# Reshaping a nanobody against a DUSAM domain-containing protein

Our target is a DUSAM domain-containing protein from Cystobacterineae: MADELEWEPVRALARRVREGERLTLTAEVREMLERTAPEVGIGKADAAAALATAEKAEALLLECARRIKEGSDRIVDALYRAKRHRKAGDFDSARQEMREVLAIEVVPLYREIAEGQLEDMAEEP

We start from this nanobody, numbered sequentially along its chain: QLQLVESGGGLVQAGGSMRLSCAASRNIDLFTMGWHRQAPGKQRELVAKIRVRKPTYADSVKGRFTISRDNTKNTVYLQMNSLKVEDTAVYYCAASFILTKEDYWGQGTQVTVSS

Co-folded model of the target and the binder:
Amino acid sequence: MADELEWEPVRALARRVREGERLTLTAEVREMLERTAPEVGIGKADAAAALATAEKAEALLLECARRIKEGSDRIVDALYRAKRHRKAGDFDSARQEMREVLAIEVVPLYREIAEGQLEDMAEEP
Amino acid sequence: QLQLVESGGGLVQAGGSMRLSCAASRNIDLFTMGWHRQAPGKQRELVAKIRVRKPTYADSVKGRFTISRDNTKNTVYLQMNSLKVEDTAVYYCAASFILTKEDYWGQGTQVTVSS
Repeated sequence: MADELEWEPVRALARRVREGERLTLTAEVREMLERTAPEVGIGKADAAAALATAEKAEALLLECARRIKEGSDRIVDALYRAKRHRKAGDFDSARQEMREVLAIEVVPLYREIAEGQLEDMAEEP
Repeated sequence: QLQLVESGGGLVQAGGSMRLSCAASRNIDLFTMGWHRQAPGKQRELVAKIRVRKPTYADSVKGRFTISRDNTKNTVYLQMNSLKVEDTAVYYCAASFILTKEDYWGQGTQVTVSS
């Protein structure tokens, strides 16, 4: 769908770099990193500075991929624990799981998910 | 594995209203849900989508159509008001898993707007 975040290119390229490939900073890679950086909470000025060299661009790529993976694991685990709390009738602990995500999460999508969960749970005991 | 089944389509007069429903076979909390449409001879186009609680609309339907979701019923709705003949199309429910972008599609429901 048109409004979906396109992170698979970042994941794929980061995997290749972690397996030993050196990053070639092509126009396509530059565009991908410029688009992805704000989607994972990295400011435009910081992204531009990182694109000044291949080494810094590689670090930017790996940081984007790290934020995507760690944030995904974090929200999935928190949602699982929150669901268990709700089934047990402990709605305060369920809401707390989402608040703990928001305390450290910088990726806007993962923050949006946690915030939406809190809004949905605001009407529960 | 996510199955989507649309309902609520049919024939309606221009200026009228219609509500489409999309029933999902499982929980949709982590899916961006949406509606696309395809008129005869045209390419399929996005009509509306809702990521978590944030709706987005095509310019051609903004102000007339409203997307909503009821996650407790695994159901997504498209309220269509002030219908025009140009809204005539097959309407498809779509879902995209927020974390991996895997897409799922329904079979479609016909909406026909008569003048």

All structures and binding outcomes here are computed predictions, untested by experiment.

## 1. K101N + D103E

We begin in the nanobody's CDR3 with K101N + D103E, a mutant expected to enhance affinity. Lys101 lies along the target's Glu4, Leu5 and Glu6, forming a salt bridge to Glu6; Asn101 instead hydrogen-bonds to the Leu5 backbone. Asp103 only brushes the target's Met1, whereas the longer Glu103 hydrogen-bonds to its backbone, despite the like charge of Glu4 nearby. These backbone bonds may outweigh the lost bridge. We keep both changes.

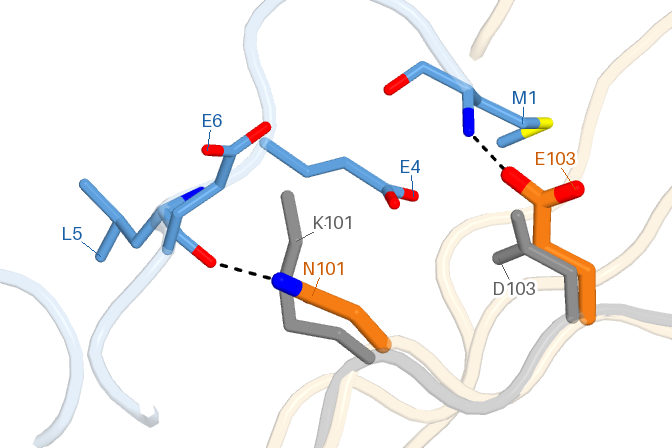
K101N + D103E, with old side chains in gray, new ones in orange, and target Met1, Glu4, Leu5 and Glu6 in blue. Dashes in these pictures mark polar contacts in a single prediction; the discussion ignores those that don't recur across predictions.

## 2. D29I + R53E

Next comes D29I + R53E, and predicted affinity falls sharply. In the running best, Asp29 of CDR1 grazes the target's Gln117, while Arg53 of CDR2 forms salt bridges with its Glu119 and Asp120. The mutant cannot be placed reliably, so we have no new contacts to inspect. Repulsion between Glu53 and those acids is plausible, though Ile29 may contribute.

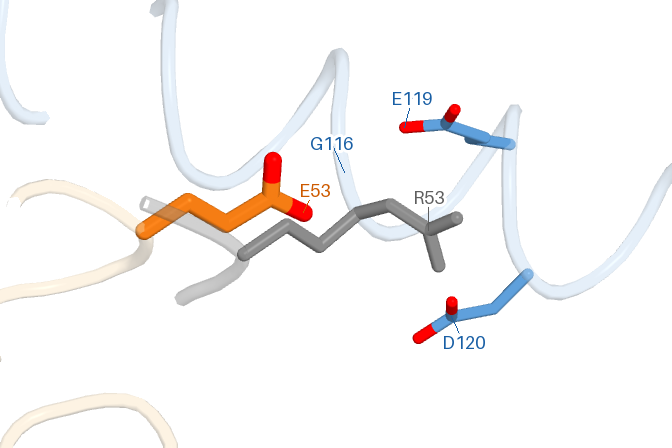
R53E beside target Gly116, Glu119 and Asp120.

## 3. S96H + I98L

The pair S96H + I98L is expected to enhance affinity. Leu98 keeps isoleucine's contact with the target's Leu109 and also reaches Ile113. His96 only skims the target's Met1 and Glu4, giving up serine's packing and hydrogen bond. Elsewhere, the nanobody's Arg51 leaves Leu109 and its Glu103 loses the Met1 bond. Broader hydrophobic contact may pay for these losses, and both changes go forward.

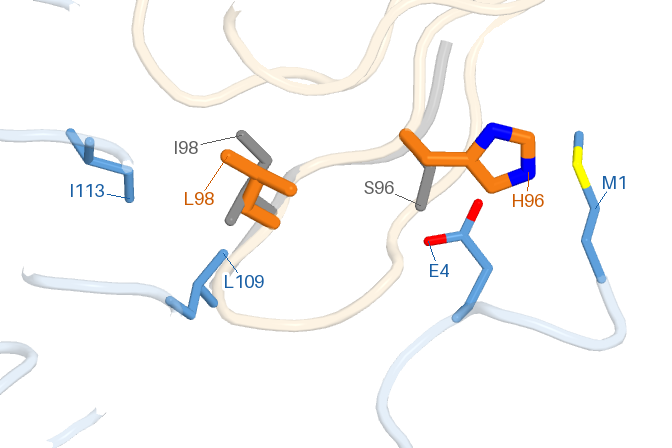
S96H + I98L with target Met1, Glu4, Leu109 and Ile113.

## 4. H96N

With H96N, expected affinity is essentially unchanged. Histidine's faint contacts with the target's Met1 and Glu4 give way to asparagine resting against Met1. It looks like an even trade, and we stay with His96.

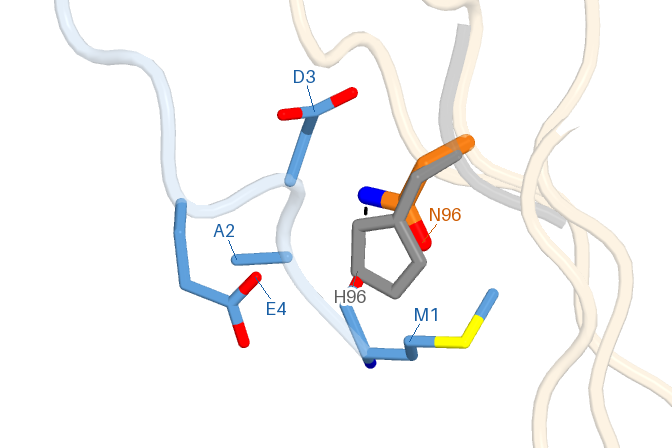
H96N near target Met1, Ala2, Asp3 and Glu4.

## 5. R53K

Now consider R53K, which is expected to enhance affinity. Like arginine, lysine lies against the target's Gly116 and Glu119 and pairs with Asp120, but the salt bridge to Glu119 disappears. The positive charge is preserved, and the contacts do not explain the gain. Lys53 joins the running best.

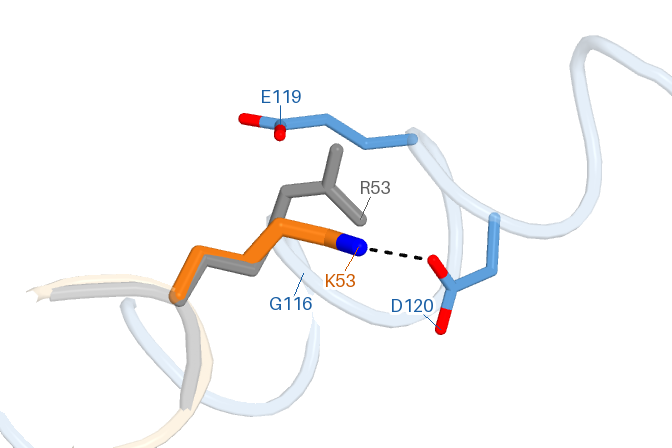
R53K alongside target Gly116, Glu119 and Asp120.

## 6. L99Y + N101G

For L99Y + N101G, we expect a large reduction in affinity. The nanobody's residue 99 keeps its backbone hydrogen bond to the target's Arg11, but tyrosine meets Ser72 where leucine meets Tyr110. Gly101 loses asparagine's light contacts with target residues Glu4 to Glu6. A bulky ring or a more flexible loop could be responsible, and this mutant cannot separate them.

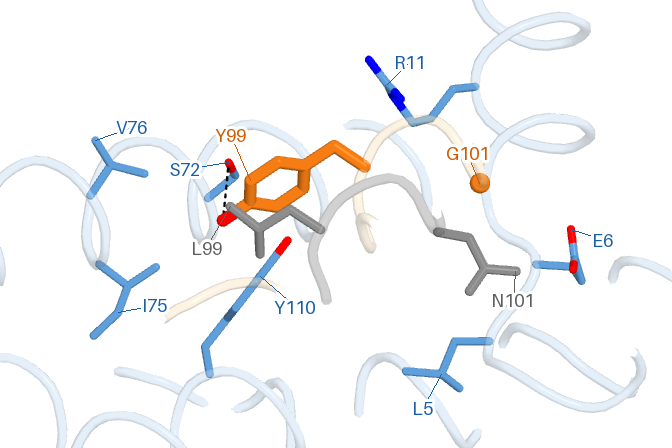
L99Y + N101G among target residues including Leu5, Glu6, Arg11, Ser72 and Tyr110.

## 7. K53V

The single change K53V is expected to reduce affinity greatly. Valine still sits against the target's Gly116 and Glu119 but cannot form lysine's salt bridge to Asp120. The nanobody's Arg51 and Val52 gain some packing, while its Asp29, Lys49 and Arg51 lose polar links to the target's Gln117, Glu4 and Asp3, respectively. Packing seems a poor substitute for positive charge beside this acidic patch.

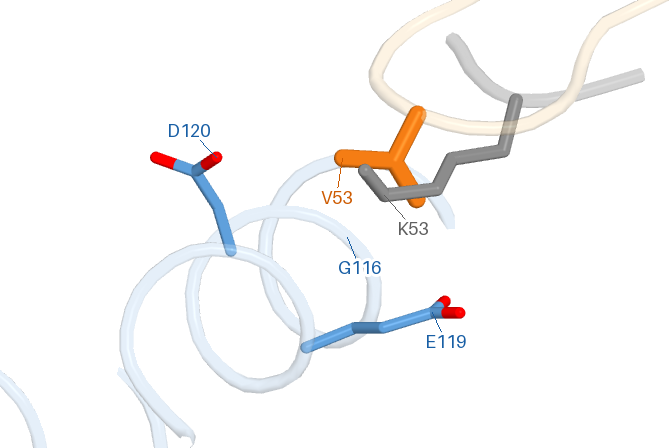
K53V facing target Gly116, Glu119 and Asp120.

## 8. H96I + F97N

Back in CDR3, H96I + F97N brings an expected enhancement in affinity. Ile96 leans on the target's Glu4 just as histidine does in the running best, and neither phenylalanine nor asparagine at 97 holds a lasting target contact. The contacts leave the gain unexplained, and we cannot credit either change alone. We carry both forward.

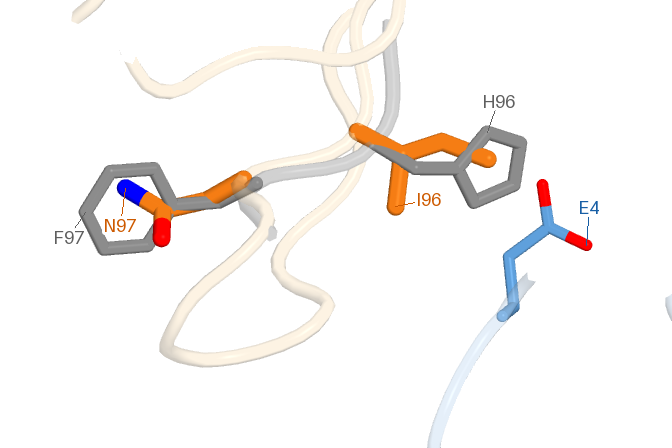
H96I + F97N with target Glu4.

## 9. I96Q + N101D

Together, I96Q + N101D are expected to reduce affinity substantially. The nanobody's residue 96 moves from the target's Glu4 to Met1. Asp101 loses asparagine's hydrogen bonds to the target's Leu5 backbone and Glu6, and merely grazes Leu5, Trp7 and Arg11. The nanobody's Lys49 also loses its bridge to Asp3, although its Thr32 and Arg51 gain contacts. Aspartate lacks the amide's hydrogen-bond donor and adds negative charge beside an acidic loop, which may be part of the cost.

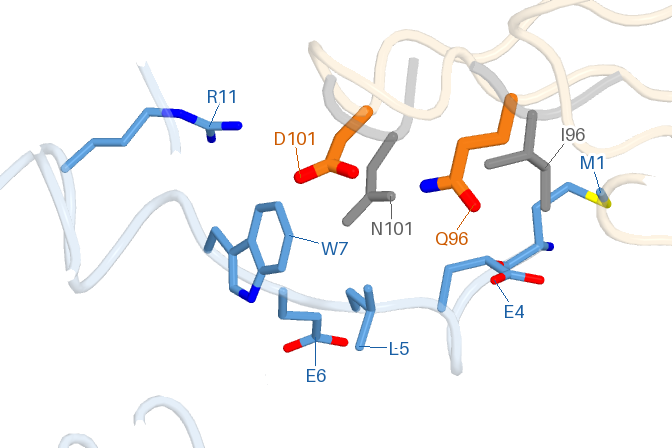
I96Q + N101D with target Met1, Glu4, Leu5, Glu6, Trp7 and Arg11.

## 10. K53R + N101K

K53R + N101K restores two starting residues, and expected affinity drops steeply. Arg53 regains the salt bridge to the target's Glu119. Lys101 keeps the bond to the target's Leu5 backbone but loses the one to Glu6, and the nanobody's Lys49 no longer bridges to Glu4. We have already seen lysine outperform arginine at 53, so that reversal probably contributes.

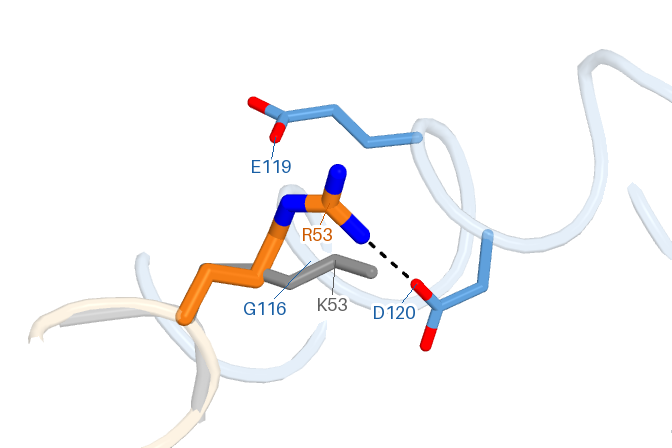
K53R next to target Gly116, Glu119 and Asp120.

## 11. D29A + L99M

We turn to D29A + L99M, which is expected to reduce affinity markedly. Asp29 lightly touches the target's Leu79 and Gln117, whereas Ala29 settles against Leu79. Met99 retains leucine's contacts with the target's Arg11 and Tyr110 and adds Ser72. Nothing here clearly explains the loss, and we see that extra contact need not mean a better fit.

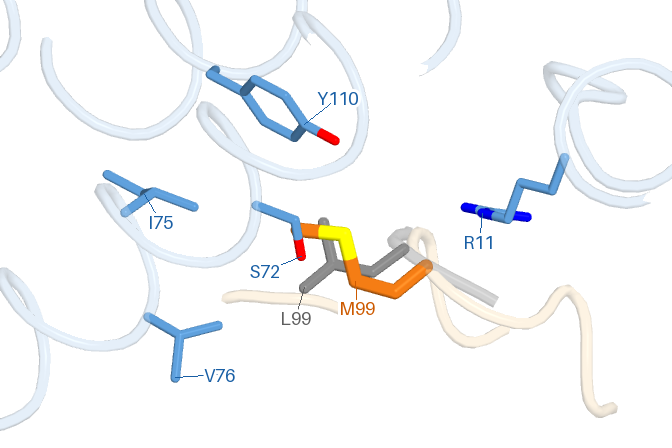
L99M amid target Arg11, Ser72, Ile75, Val76 and Tyr110.

## 12. V52T + K53R

In CDR2, V52T + K53R gives a large predicted reduction in affinity. Thr52 keeps valine's packing against the target's Glu112 and Ile113 and adds a hydrogen bond to Glu112. Arg53 again bridges to Glu119, and the nanobody's Asn71 bonds to the target's Asp120. Perhaps these polar gains fail to repay the cost of shedding water, but threonine's effect is entangled with arginine's.

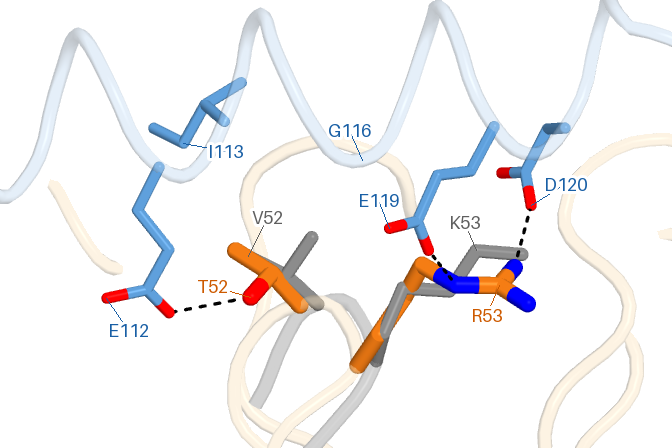
V52T + K53R with target Glu112, Ile113, Gly116, Glu119 and Asp120.

## 13. L99Y

Here L99Y appears alone, and it is expected to reduce affinity sharply. The backbone bond to the target's Arg11 survives, but the side chain again exchanges Tyr110 for Ser72, and the nanobody's Leu98 loses touch with the target's Ile113. This time the loss belongs to tyrosine. Its larger ring may fit poorly and dislodge its neighbor.

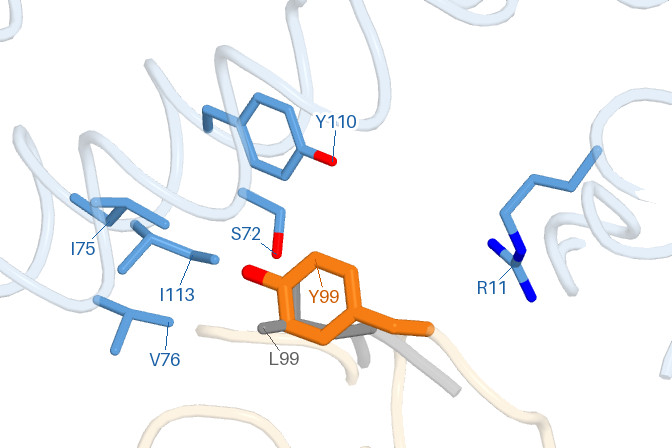
L99Y with target Arg11, Ser72, Ile75, Val76, Tyr110 and Ile113.

## 14. R51G + K53N

With R51G + K53N, expected affinity is greatly reduced. In the running best, Arg51 pairs with the target's Glu112 and Lys53 with its Asp120. The mutant yields no trustworthy bound arrangement, which suggests that these positive charges help position CDR2 along the acidic helix.

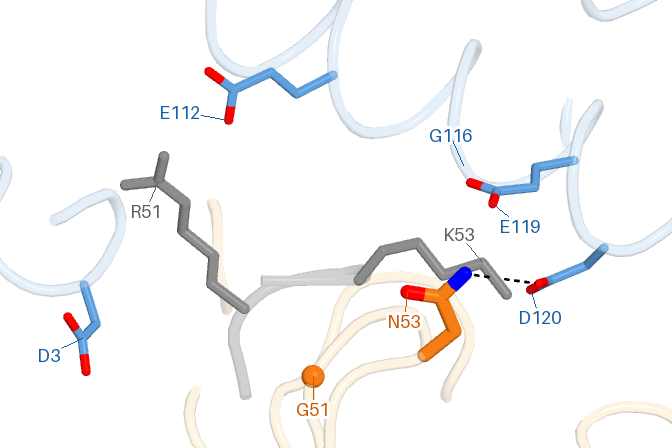
R51G + K53N with target Asp3, Glu112, Gly116, Glu119 and Asp120.

## 15. R51H + L99F

The mutant R51H + L99F is expected to reduce affinity considerably. His51, shorter than arginine and mostly neutral, abandons the salt bridge to the target's Glu112 and rests against Asp3. Phe99 keeps the target's Arg11 and Tyr110 as partners and adds Ser72, Val76 and Leu109. The lost charge, crowding by the ring, or both may outweigh that wider contact.

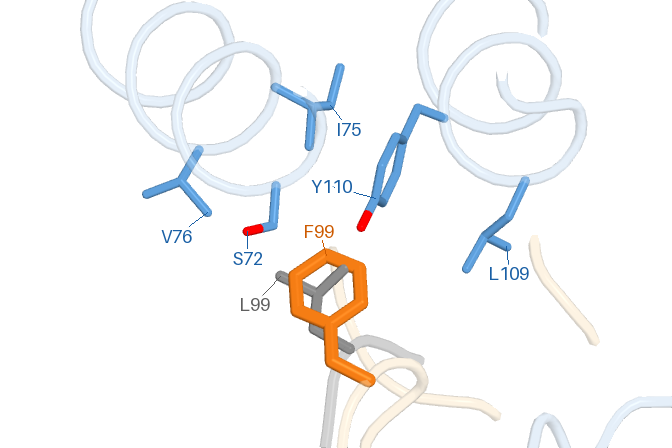
L99F among target Ser72, Ile75, Val76, Leu109 and Tyr110.

## 16. N101H

On its own, N101H is expected to reduce affinity. Histidine preserves the bond to the target's Leu5 backbone and lies against Leu5 and Glu6, but asparagine's hydrogen bond to Glu6 is gone. The nanobody's Ile96 also leaves the target's Glu4, which gains a salt bridge from Arg51. The compact amide appears to suit this loop better.

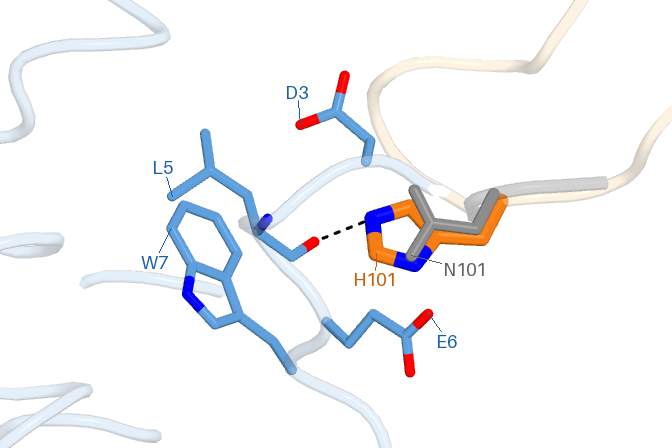
N101H beside target Asp3, Leu5, Glu6 and Trp7.

## What this target wants

Our overall best is mutant 8, which differs from the start by R53K + S96I + F97N + I98L + K101N + D103E. Its interface is confidently predicted, and its expected affinity is far above that of the starting nanobody.

Here is its sequence: QLQLVESGGGLVQAGGSMRLSCAASRNIDLFTMGWHRQAPGKQRELVAKIRVKKPTYADSVKGRFTISRDNTKNTVYLQMNSLKVEDTAVYYCAAINLLTNEEYWGQGTQVTVSS

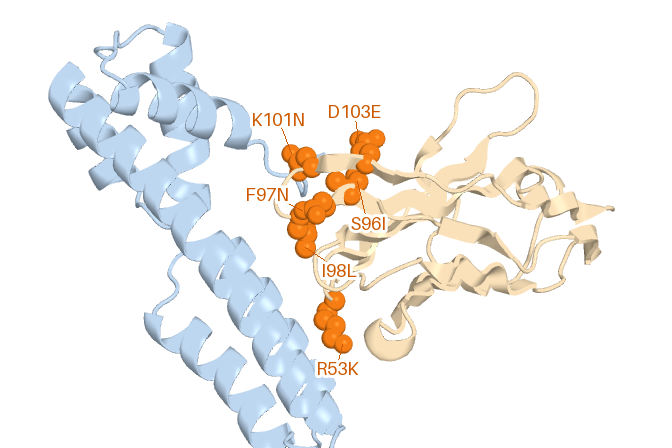
The whole final complex, with the target pale blue, the nanobody pale orange, and side chains that differ from the start as orange spheres.

The predictions favor positive charge facing the target's acids: the nanobody's Lys49 at Asp3 and Glu4, Arg51 at Glu112, and Lys53 at Asp120. At 53, lysine is preferred to arginine and strongly preferred to valine.

They also favor aliphatic side chains on the target's helices. The nanobody's Leu30, Val52 and Leu98 converge on the target's Ile113, while its Leu99 rests against Tyr110 and bonds through its backbone to Arg11. Along the target's N-terminal loop, the nanobody's Ile96 meets Glu4, and a small neutral amide at 101 hydrogen-bonds to the Leu5 backbone and Glu6.

The predictions disfavor removing CDR2's positive charges, replacing Asn101, or replacing Leu99, although at 101 and 99 only histidine and tyrosine, respectively, are tested alone. Above all, they caution against chasing extra contacts at the expense of matching charge and shape.